Side-chain replacements in an antibody Fv directed at an Aquirhabdus protein

The starting design is an antibody Fv set against a largely helical face of its target, a DUF1311 domain-containing protein from Aquirhabdus. Structures and outcomes here are computed rather than measured, so every effect on binding is a prediction.

Target sequence: MKGILLSLMILLIGNPQAWADGCESMSRSSTQSCTLAQSDTEVNDAYMHLVEVLGKQFKLDQIKALYQAQDAWRLYRDKSCQYLDADFAHAEATENDCLIRLNDERIKQLTQYMTQALVH

Starting design: VH: QVQLTESGPGLVAPSQSLSITCTVSGFSLTEYLVHWVRQPPGKGLEWLVVINPDDKKLYNSALKSRLSISKDNSKSQVFLKMNSLQTDDTAMYYCARGFVMEYWGQGTTLTVSS VL: DIELTQSPATLSVTPGDSVSLSCRASQSVVILVHWYQQKSHESPRLLIKYASYRESGIPSRFSGSGSGTDFTLSINSVETEDFGMYFCQQSLSESSTFGGGTKLEIK

Co-folded model of the target and the binder:
């Protein structure tokens, strides 16, 4: 246990480039692009955990509905953030910031659905 | 240390019933699904039935009239019963854990022969 | 019932080749398709769940893709231990089904 924790701290301290890899070639939003990839992973993980909970309960029709909702939500997210990015009225927001915010909102919704499914 | 072990009669005459047991260890039947899957010699996999933690069941629609599944959580055992056996029920019978069957037993052979 | 059709039935390859195995459903199964490997005289082994999620301990040369009715298992740079049978399974319907299998064999 102690050796694992020490190794993790050494890796973090000894390889700062791992935190910025893939973002160094981009504009001022390059850190946001790396954060977007992590944000996308997090929303997909929340979605998959809910699918697993519903499957365990044989709620197969709810899985079908959840897939359709998630697919529709992803399209809604993408178009909403494209619309806002095209609005030049506010220069401090980016499409990536919008995508991350909507991902976070969806994670909260999916987490609420999971809590409700586990109660039943 | 998750393990599933199938045990059954090995040889059964036609028209009789199959009873086989899946004994599990390393997990609780109150938390995980258990499936039965069979494989005739030289052929593919055929899903039979599943039981979930809440004792709900789903069946292969073609075999449903001949299948029953039950479990005893305190003994860590899942039971498969199949009635009206015929020679084409000869197969390896597996139990497997989880909605996506991440753990499998080694299987037990059933031969249906006169 | 939802039928799964796997193609090709047999795939003969040399180690180091990259291959794709197809699984097609008679109706949409969303992403509830799972891939299993079975070597001779062994129990099946879960490789890919929910169309694209690799099970823990499965080598990264295995990947899955698809949704709806068309699904693919890909093996990048086949190794000698990869030869055997591959099955897809759908778990969306109340009567789950397996495909007929694809045999991956050495050329």
């Amino acid at each position: 246990m102690k050796g694992i924790l020490l190794s993790l701290m050494i890796l973090l301290i000894g390889n700062p480039q791992a935190w910025a890899d893939g973002c160094e070639s981009m504009s001022r939003s390059s850190t946001q692009s790396c954060t977007l990839a992590q944000s996308d992973t997090e929303v997909n993980d929340a979605y998959m955990h809910l699918v697993e909970v519903l499957g365990k309960q044989f709620k197969l029709d709810q899985i079908k509905a959840l897939y359709q909702a998630q697919d529709a939500w992803r399209l809604y997210r993408d178009k909403s953030c494209q619309y806002l990015d095209a609005d030049f009225a506010h220069a401090e927001a980016t499409e990536n910031d919008c995508l991350i915010r909507l991902n976070d909102e969806r994670i909260k919704q999916l987490t609420q659905y999971m809590t409700q499914a586990l109660v039943h | 240390q998750v393990q599933l072990t199938e045990s059954g009669p090995g040889l059964v005459a036609p028209s009789q019933s199959l009873s086989i047991t899946c004994t599990v260890s390393g997990f609780s039947l109150t938390e995980y699904l258990v499936h039965w899957v069979r494989q005739p010699p030289g052929k593919g996999l055929e899903w039979l039935v599943v039981i979930n933690p809440d004792d709900k069941k789903l069946y292969n629609s073609a075999l449903k009239s001949r299948l029953s599944i039950s479990k005893d959580n305190s003994k860590s055992q899942v039971f498969l019963k199949m009635n009206s056996l015929q020679t084409d029920d000869t197969a390896m019978y597996y139990c497997a854990r989880g909605f996506v069957m991440e753990y499998w037993g080694q299987g037990t052979t059933l031969t249906v022969s006169s | 019932d939802i039928e799964l059709t796997q193609s090709p039935a047999t795939l003969s390859v040399t180690p180091g080749d990259s291959v794709s195995l197809s699984c097609r459903a008679s109706q949409s199964v969303v992403i509830l398709v799972h891939w299993y490997q079975q070597k001779s005289h062994e129990s099946p082994r879960l490789l890919i769940k929910y169309a694209s999620y690799r099970e823990s301990g499965i080598p990264s040369r295995f990947s899955g893709s698809g949704s709806g009715t068309d699904f693919t298992l890909s093996i990048n740079s086949v190794e000698t231990e990869d030869f055997g049978m591959y099955f897809c399974q759908q778990s969306l319907s109340e009567s789950s089904t397996f495909g007929g299998g694809t045999k991956l064999e050495i050329k």

Numbering is sequential along each chain, and binder residues are labelled heavy or light. Heavy Leu33, Val50, Asn52, Lys56 and Leu58 gather around the target's loop residue Phe58. Heavy Glu31 and Asn52 hydrogen bond to target Lys56, and heavy Phe99 lies against target Gly55 and Leu60. The light chain covers the flanking helices: light Tyr50 meets target Met48, Val51 and Glu52, while light Val30, Ile31, Leu32 and Leu92 spread over target Met48, Ile63, Lys64 and Tyr67. Each variant is built on the incumbent, the best design so far, and compared with it.

The first variant has glutamate in place of heavy Lys56 and glycine in place of light Val30. The outcome is a predicted gain in binding. Heavy Glu56 keeps the contact with target Phe58, and its negative charge may suit a site near target Lys56. Glycine all but gives up target Tyr67, yet light Ile31, Leu32 and Leu92 gain target Tyr47, Val51 and Ile63, respectively, suggesting that the light chain settles more snugly. Although the heavy Glu31 hydrogen bond and the heavy Phe99 contact with target Leu60 disappear, both replacements are carried forward.

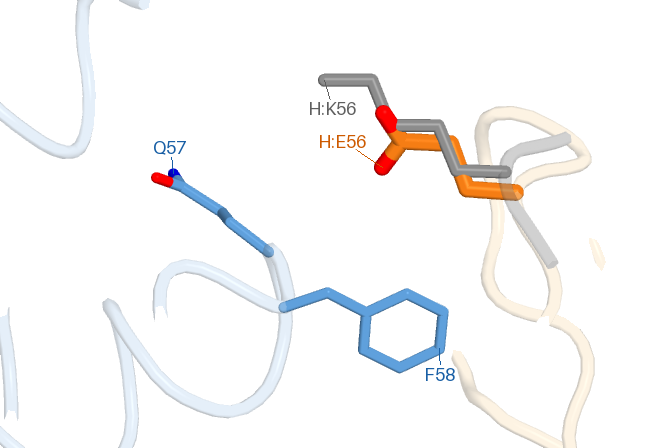
Glutamate in place of heavy Lys56 near target Gln57 and Phe58, with the old side chain gray, the new one orange and target residues blue. These views use one predicted model apiece and draw its polar contacts as dashes; the text goes by what most predictions agree on, which may be fewer bonds.

With arginine in place of light Gly30 and proline in place of light Ser93, predicted affinity is severely compromised. Arginine forms a salt bridge with target Asp71, and proline meets target Leu60, Ile63 and Lys64. However, heavy Asn52 loses its hydrogen bond, light Leu32 loses target Ile63, and light Tyr50 loses target Val51. The new contacts apparently come at the expense of the established fit.

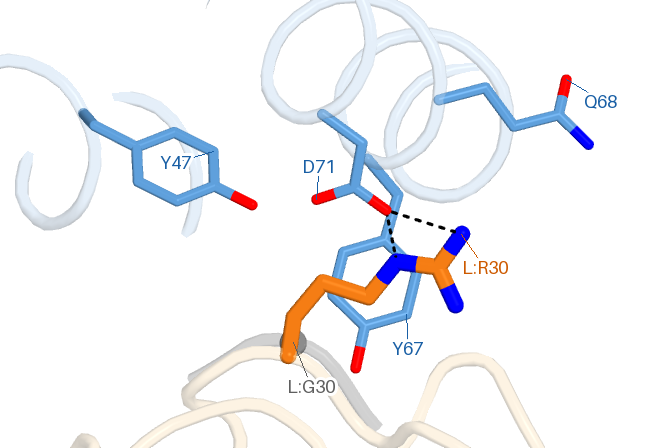
Arginine in place of light Gly30 near target Tyr67 and Asp71, with the old binder overlaid on the new pose.

Valine in place of both light Gly30 and light Leu92 looks like a step backward in the model. Light Val30 reaches target Lys64 and Tyr67, but the shorter side chain at light 92 lets go of target Ile63. Some starting heavy-chain contacts return, while the light-chain contacts with target Tyr47 and Val51 vanish, as does a hydrogen bond that the incumbent makes from light Tyr53 to the backbone of target Asn44.

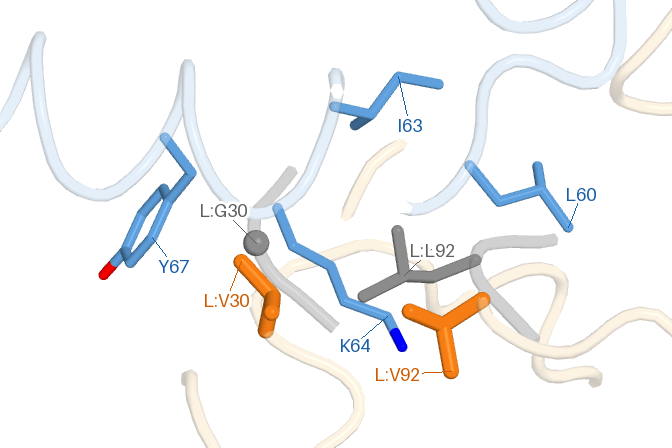
Valines in place of light Gly30 and Leu92, with target Ile63, Lys64 and Tyr67.

With isoleucine in place of light Gly30 and phenylalanine in place of light Leu92, predicted binding is worse than the incumbent's. Isoleucine meets target Lys64 and Tyr67, while light Phe92 gains a backbone hydrogen bond to Lys64 but loses target Ile63. The added bulk may explain why the Fv shifts, breaking the heavy Asn52 hydrogen bond and separating heavy Glu56 from target Phe58.

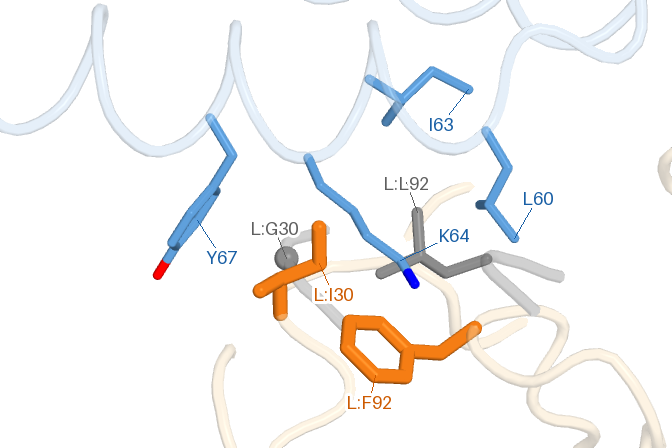
Isoleucine in place of light Gly30 and phenylalanine in place of light Leu92, with target Ile63, Lys64 and Tyr67.

Given serine in place of both heavy Val50 and light Tyr50, the binder likely ranks below the incumbent. Valine rested against target Phe58, and tyrosine covered target Met48, Val51 and Glu52. The small, polar serines only graze Phe58 and Met48. A new salt bridge between light Lys49 and target Glu52 seems insufficient to repay the lost nonpolar contact.

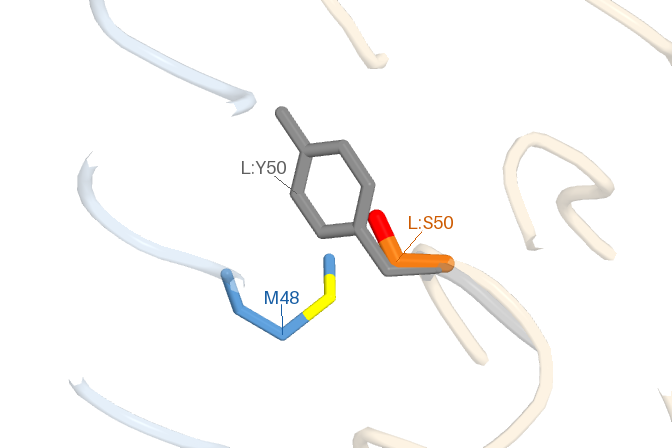
Serine in place of light Tyr50 near target Met48, with the old binder overlaid on the new pose.

The outcome of histidine in place of heavy Phe99 and valine in place of light Gly30 is a large predicted loss of binding. Phenylalanine lay against target Gly55, where a more polar ring might fit less well. The variant cannot be placed reliably on the target, however, so no contacts are available to explain the loss.

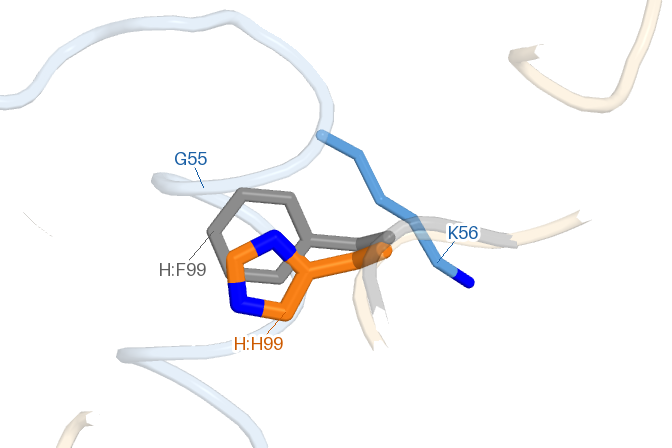
Histidine in place of heavy Phe99 near target Gly55 and Lys56, with the variant overlaid on the incumbent's pose.

For glutamine in place of heavy Phe99 and aspartate in place of light Ser28, predicted affinity falls sharply. Glutamine only brushes target Gly55, Phe58 and Leu60, and aspartate trades a marginal contact with target Tyr67 for one with Lys64. The Fv moves, heavy Val50 leaves target Phe58, and heavy Leu33 and Asn52 release target Lys56. This loosening of the heavy chain probably accounts for the result.

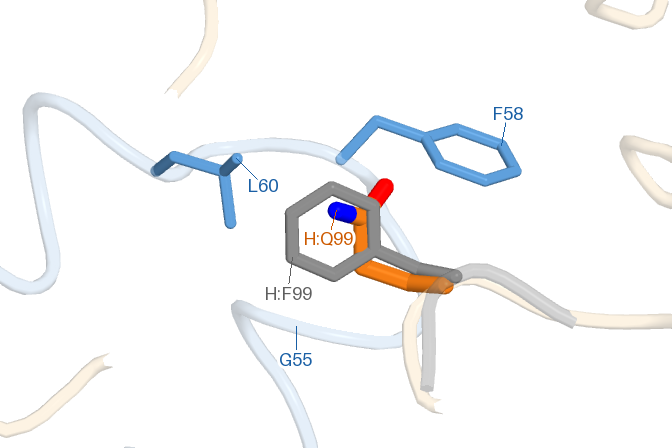
Glutamine in place of heavy Phe99 near target Gly55, Phe58 and Leu60, with the old binder overlaid on the new pose.

Serine in place of heavy Phe99, together with tyrosine in place of light Leu92, looks about even with the incumbent in the model. Serine gives up target Gly55 and scarcely reaches target Lys56, while tyrosine keeps target Lys64 but loses Ile63. These contacts do not explain the tie, but heavy 99 evidently need not be aromatic in this pairing. The incumbent stays.

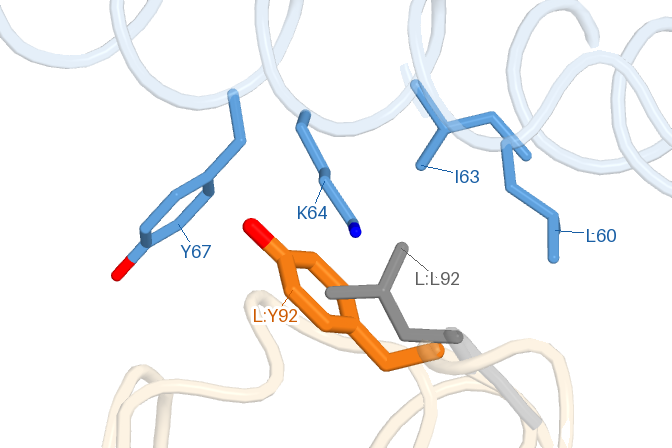
Tyrosine in place of light Leu92, with target Leu60, Ile63, Lys64 and Tyr67.

With serine in place of light Gly30 and phenylalanine in place of light Tyr53, computed binding is weaker than the incumbent's. Phenylalanine stays against target Met48 but lacks a hydroxyl, and its hydrogen bond to target Asn44 gives way to simple contact. Serine engages target Tyr67, while light Leu92 loses target Ile63. Either replacement could be responsible.

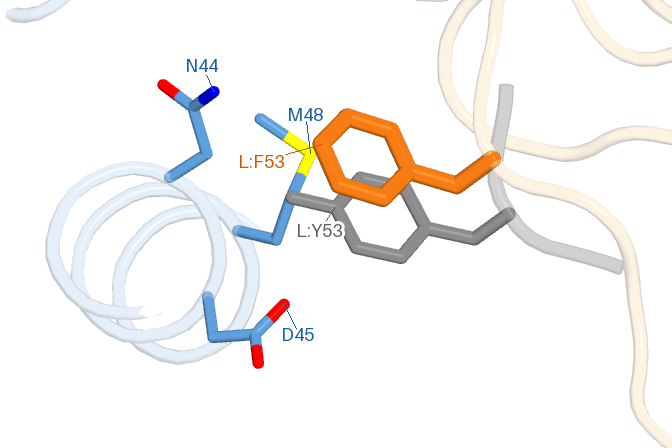
Phenylalanine in place of light Tyr53, with target Asn44, Asp45 and Met48.

With proline in place of heavy Glu56 and lysine in place of light Ser93, the binder likely ranks far below the incumbent. The old residues touched target Phe58 and, faintly, Leu60. No dependable arrangement emerges for the variant, so explanations are conjecture: proline may distort the heavy-chain loop, or lysine may be unwelcome near target Lys64.

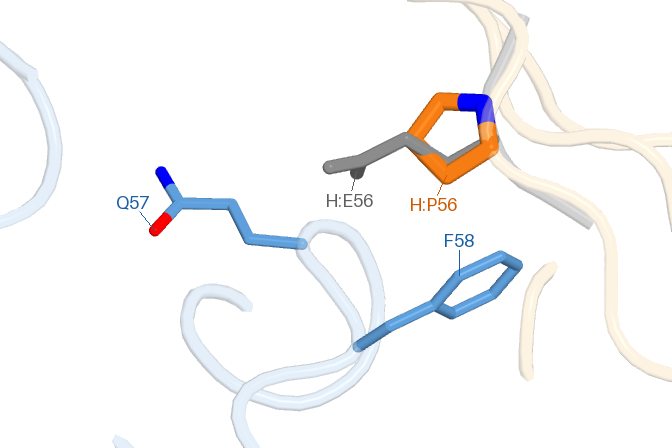
Proline in place of heavy Glu56 near target Gln57 and Phe58, with the variant overlaid on the incumbent's pose.

The outcome of isoleucine in place of heavy Lys57 and arginine in place of light Tyr50 is a steep drop in predicted binding. Heavy 57 hardly meets target Phe58 in either form. Arginine keeps target Met48 and forms a salt bridge with target Glu52, but abandons Val51, and light Tyr53 loses its hydrogen bond. A charge pair seems a poor substitute for a broad ring on this partly nonpolar patch.

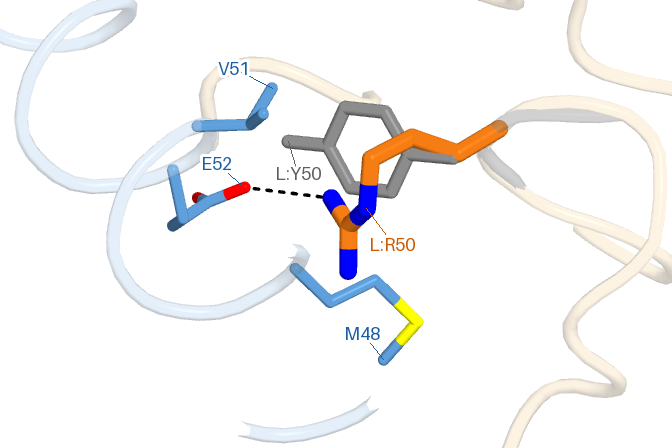
Arginine in place of light Tyr50 near target Met48, Val51 and Glu52, with the old binder overlaid on the new pose.

For arginine in place of heavy Leu33 and isoleucine in place of light Leu32, predicted affinity is greatly reduced. The heavy leucine touched target Lys56 and Phe58, and the light leucine target Val51 and Ile63. The variant finds no trustworthy placement. A positive charge beside target Lys56 is a plausible liability, though the branched isoleucine may also contribute.

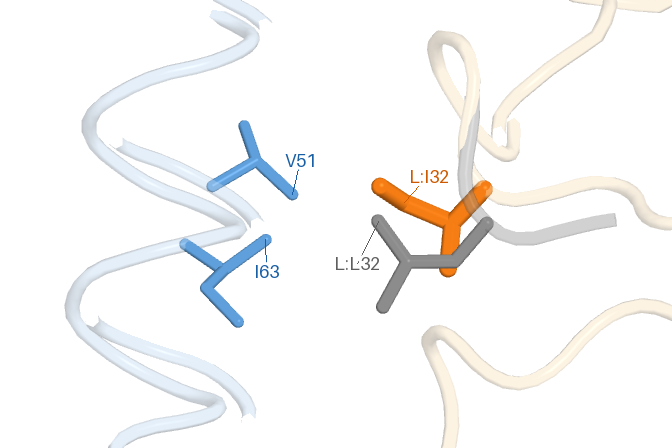
Isoleucine in place of light Leu32, with target Val51 and Ile63.

Serine in place of light Gly30, with aspartate in place of light Ser91, looks like a long step backward in the model. Light Ser30 engages target Tyr67, while aspartate, like its predecessor, only skims target Leu60. The Fv shifts, losing the light Tyr53 hydrogen bond and the light Leu92 contact with target Ile63. An unpartnered charge near a nonpolar surface may be costly.

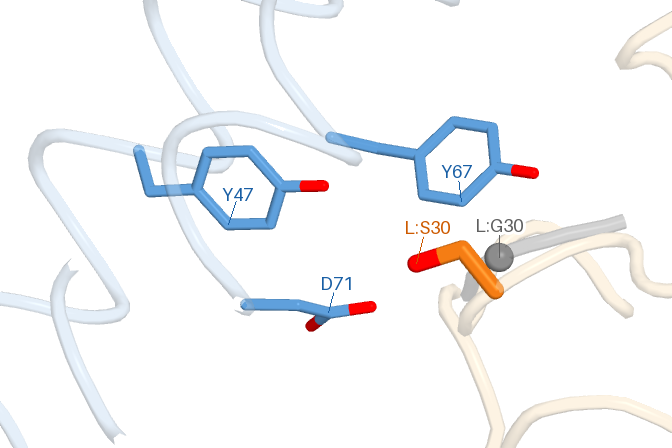
Serine in place of light Gly30 near target Tyr47, Tyr67 and Asp71, with the old binder overlaid on the new pose.

With tyrosine in place of heavy Phe99 and valine in place of light Gly30, predicted binding is poorer than the incumbent's. Tyrosine preserves the contact with target Gly55. Valine regains target Tyr67, but light Leu32 loses target Val51 and light Leu92 loses target Ile63. This partly reverses the first variant's gains, suggesting that a side chain at light 30 holds its neighbours away from the helices.

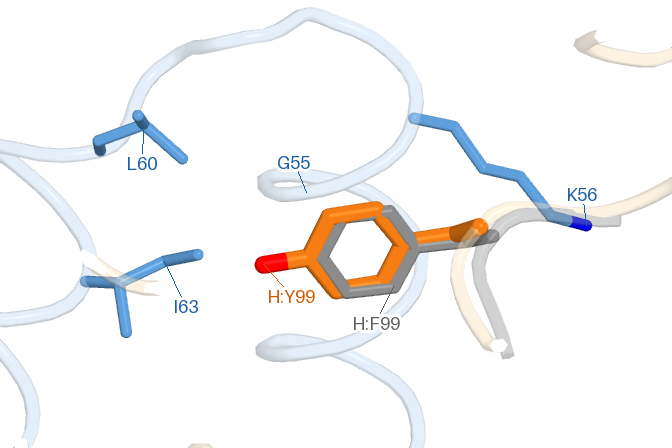
Tyrosine in place of heavy Phe99, with target Gly55, Lys56, Leu60 and Ile63.

Given leucine in place of heavy Phe99 and isoleucine in place of light Tyr53, the binder likely ranks alongside the incumbent. Leucine keeps target Gly55 and adds target Glu52 and Lys56. Isoleucine retains target Met48 without the hydrogen bond to Asn44, and light Leu32 and Tyr50 both lose target Val51. Gains and losses may cancel, and neither replacement is kept.

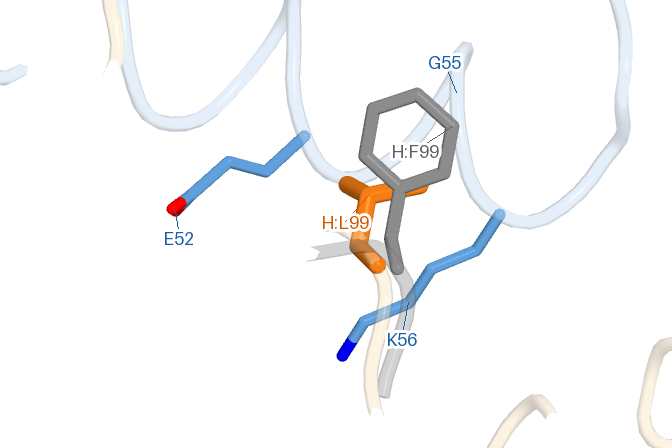
Leucine in place of heavy Phe99, with target Glu52, Gly55 and Lys56.

The outcome of alanine in place of heavy Asp54 and asparagine in place of light Leu32 is stronger predicted binding. Heavy 54 has no stable target contact before or after. Asparagine only brushes target Val51 and Ile63, which leucine rested against, while heavy Phe99 gains target Lys56. The contacts do not readily explain the improvement, and neither replacement can be credited alone. This variant becomes the incumbent.

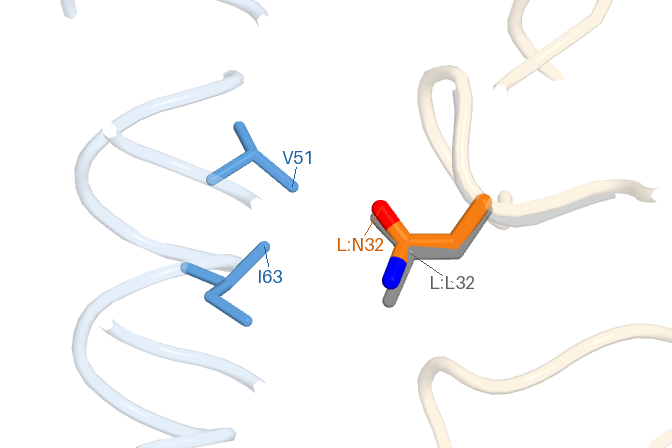
Asparagine in place of light Leu32, with target Val51 and Ile63.

For tryptophan in place of heavy Val50 and leucine in place of light Tyr53, predicted affinity is badly compromised. In the new incumbent, light Tyr53 hydrogen bonds to target Asn44 and Asp45 and rests on Met48. Leucine forms neither bond and only grazes Met48 and Glu52. Tryptophan, perhaps too large for valine's space, loses target Phe58. The Fv shifts, and heavy Leu33, Asn52 and Glu56 all lose contacts.

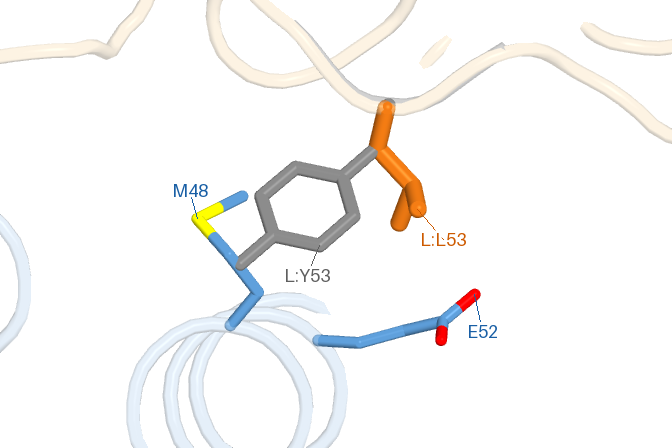
Leucine in place of light Tyr53 near target Met48 and Glu52, with the old binder overlaid on the new pose.

The best design overall therefore carries heavy Ala54 and Glu56 with light Gly30 and Asn32. It is predicted to bind far better than the starting design, through a confidently modelled interface.

Final design: VH: QVQLTESGPGLVAPSQSLSITCTVSGFSLTEYLVHWVRQPPGKGLEWLVVINPADEKLYNSALKSRLSISKDNSKSQVFLKMNSLQTDDTAMYYCARGFVMEYWGQGTTLTVSS VL: DIELTQSPATLSVTPGDSVSLSCRASQSVGINVHWYQQKSHESPRLLIKYASYRESGIPSRFSGSGSGTDFTLSINSVETEDFGMYFCQQSLSESSTFGGGTKLEIK

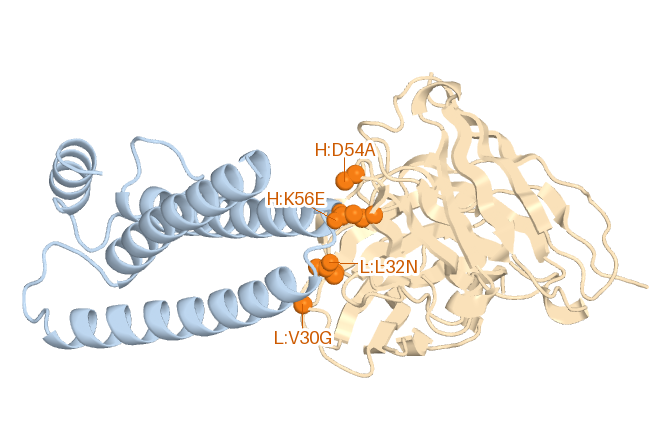
The whole final complex, with the target pale blue, the binder pale orange and side chains that differ from the start shown as orange spheres.

Because the replacements come in pairs, preferences at single positions remain inferences. The predictions favor enclosing target Phe58 with moderately sized nonpolar side chains at heavy 33, 50 and 58, joined by heavy Glu56 and by heavy Asn52, which hydrogen bonds to the backbone of target Lys56. Heavy Phe99 covers target Gly55 and Lys56, although leucine and serine are each tolerated there in one pairing.

On the helices, the predictions favor a broad ring at light 50 over target Met48, Val51 and Glu52, and aliphatic side chains at light 31 and 92 against target Tyr47, Met48, Ile63 and Lys64. Tyrosine at light 53 supplies hydrogen bonds to target Asn44 and Asp45, though one variant holds level without it. Light 30 appears best left as glycine, and light 32 can be polar. The predictions disfavor reaching for target Tyr67 from light 30, shrinking or greatly enlarging heavy Val50, introducing charge at heavy 33 or light 91, and gaining a salt bridge at the cost of the fit around target Phe58 and Val51.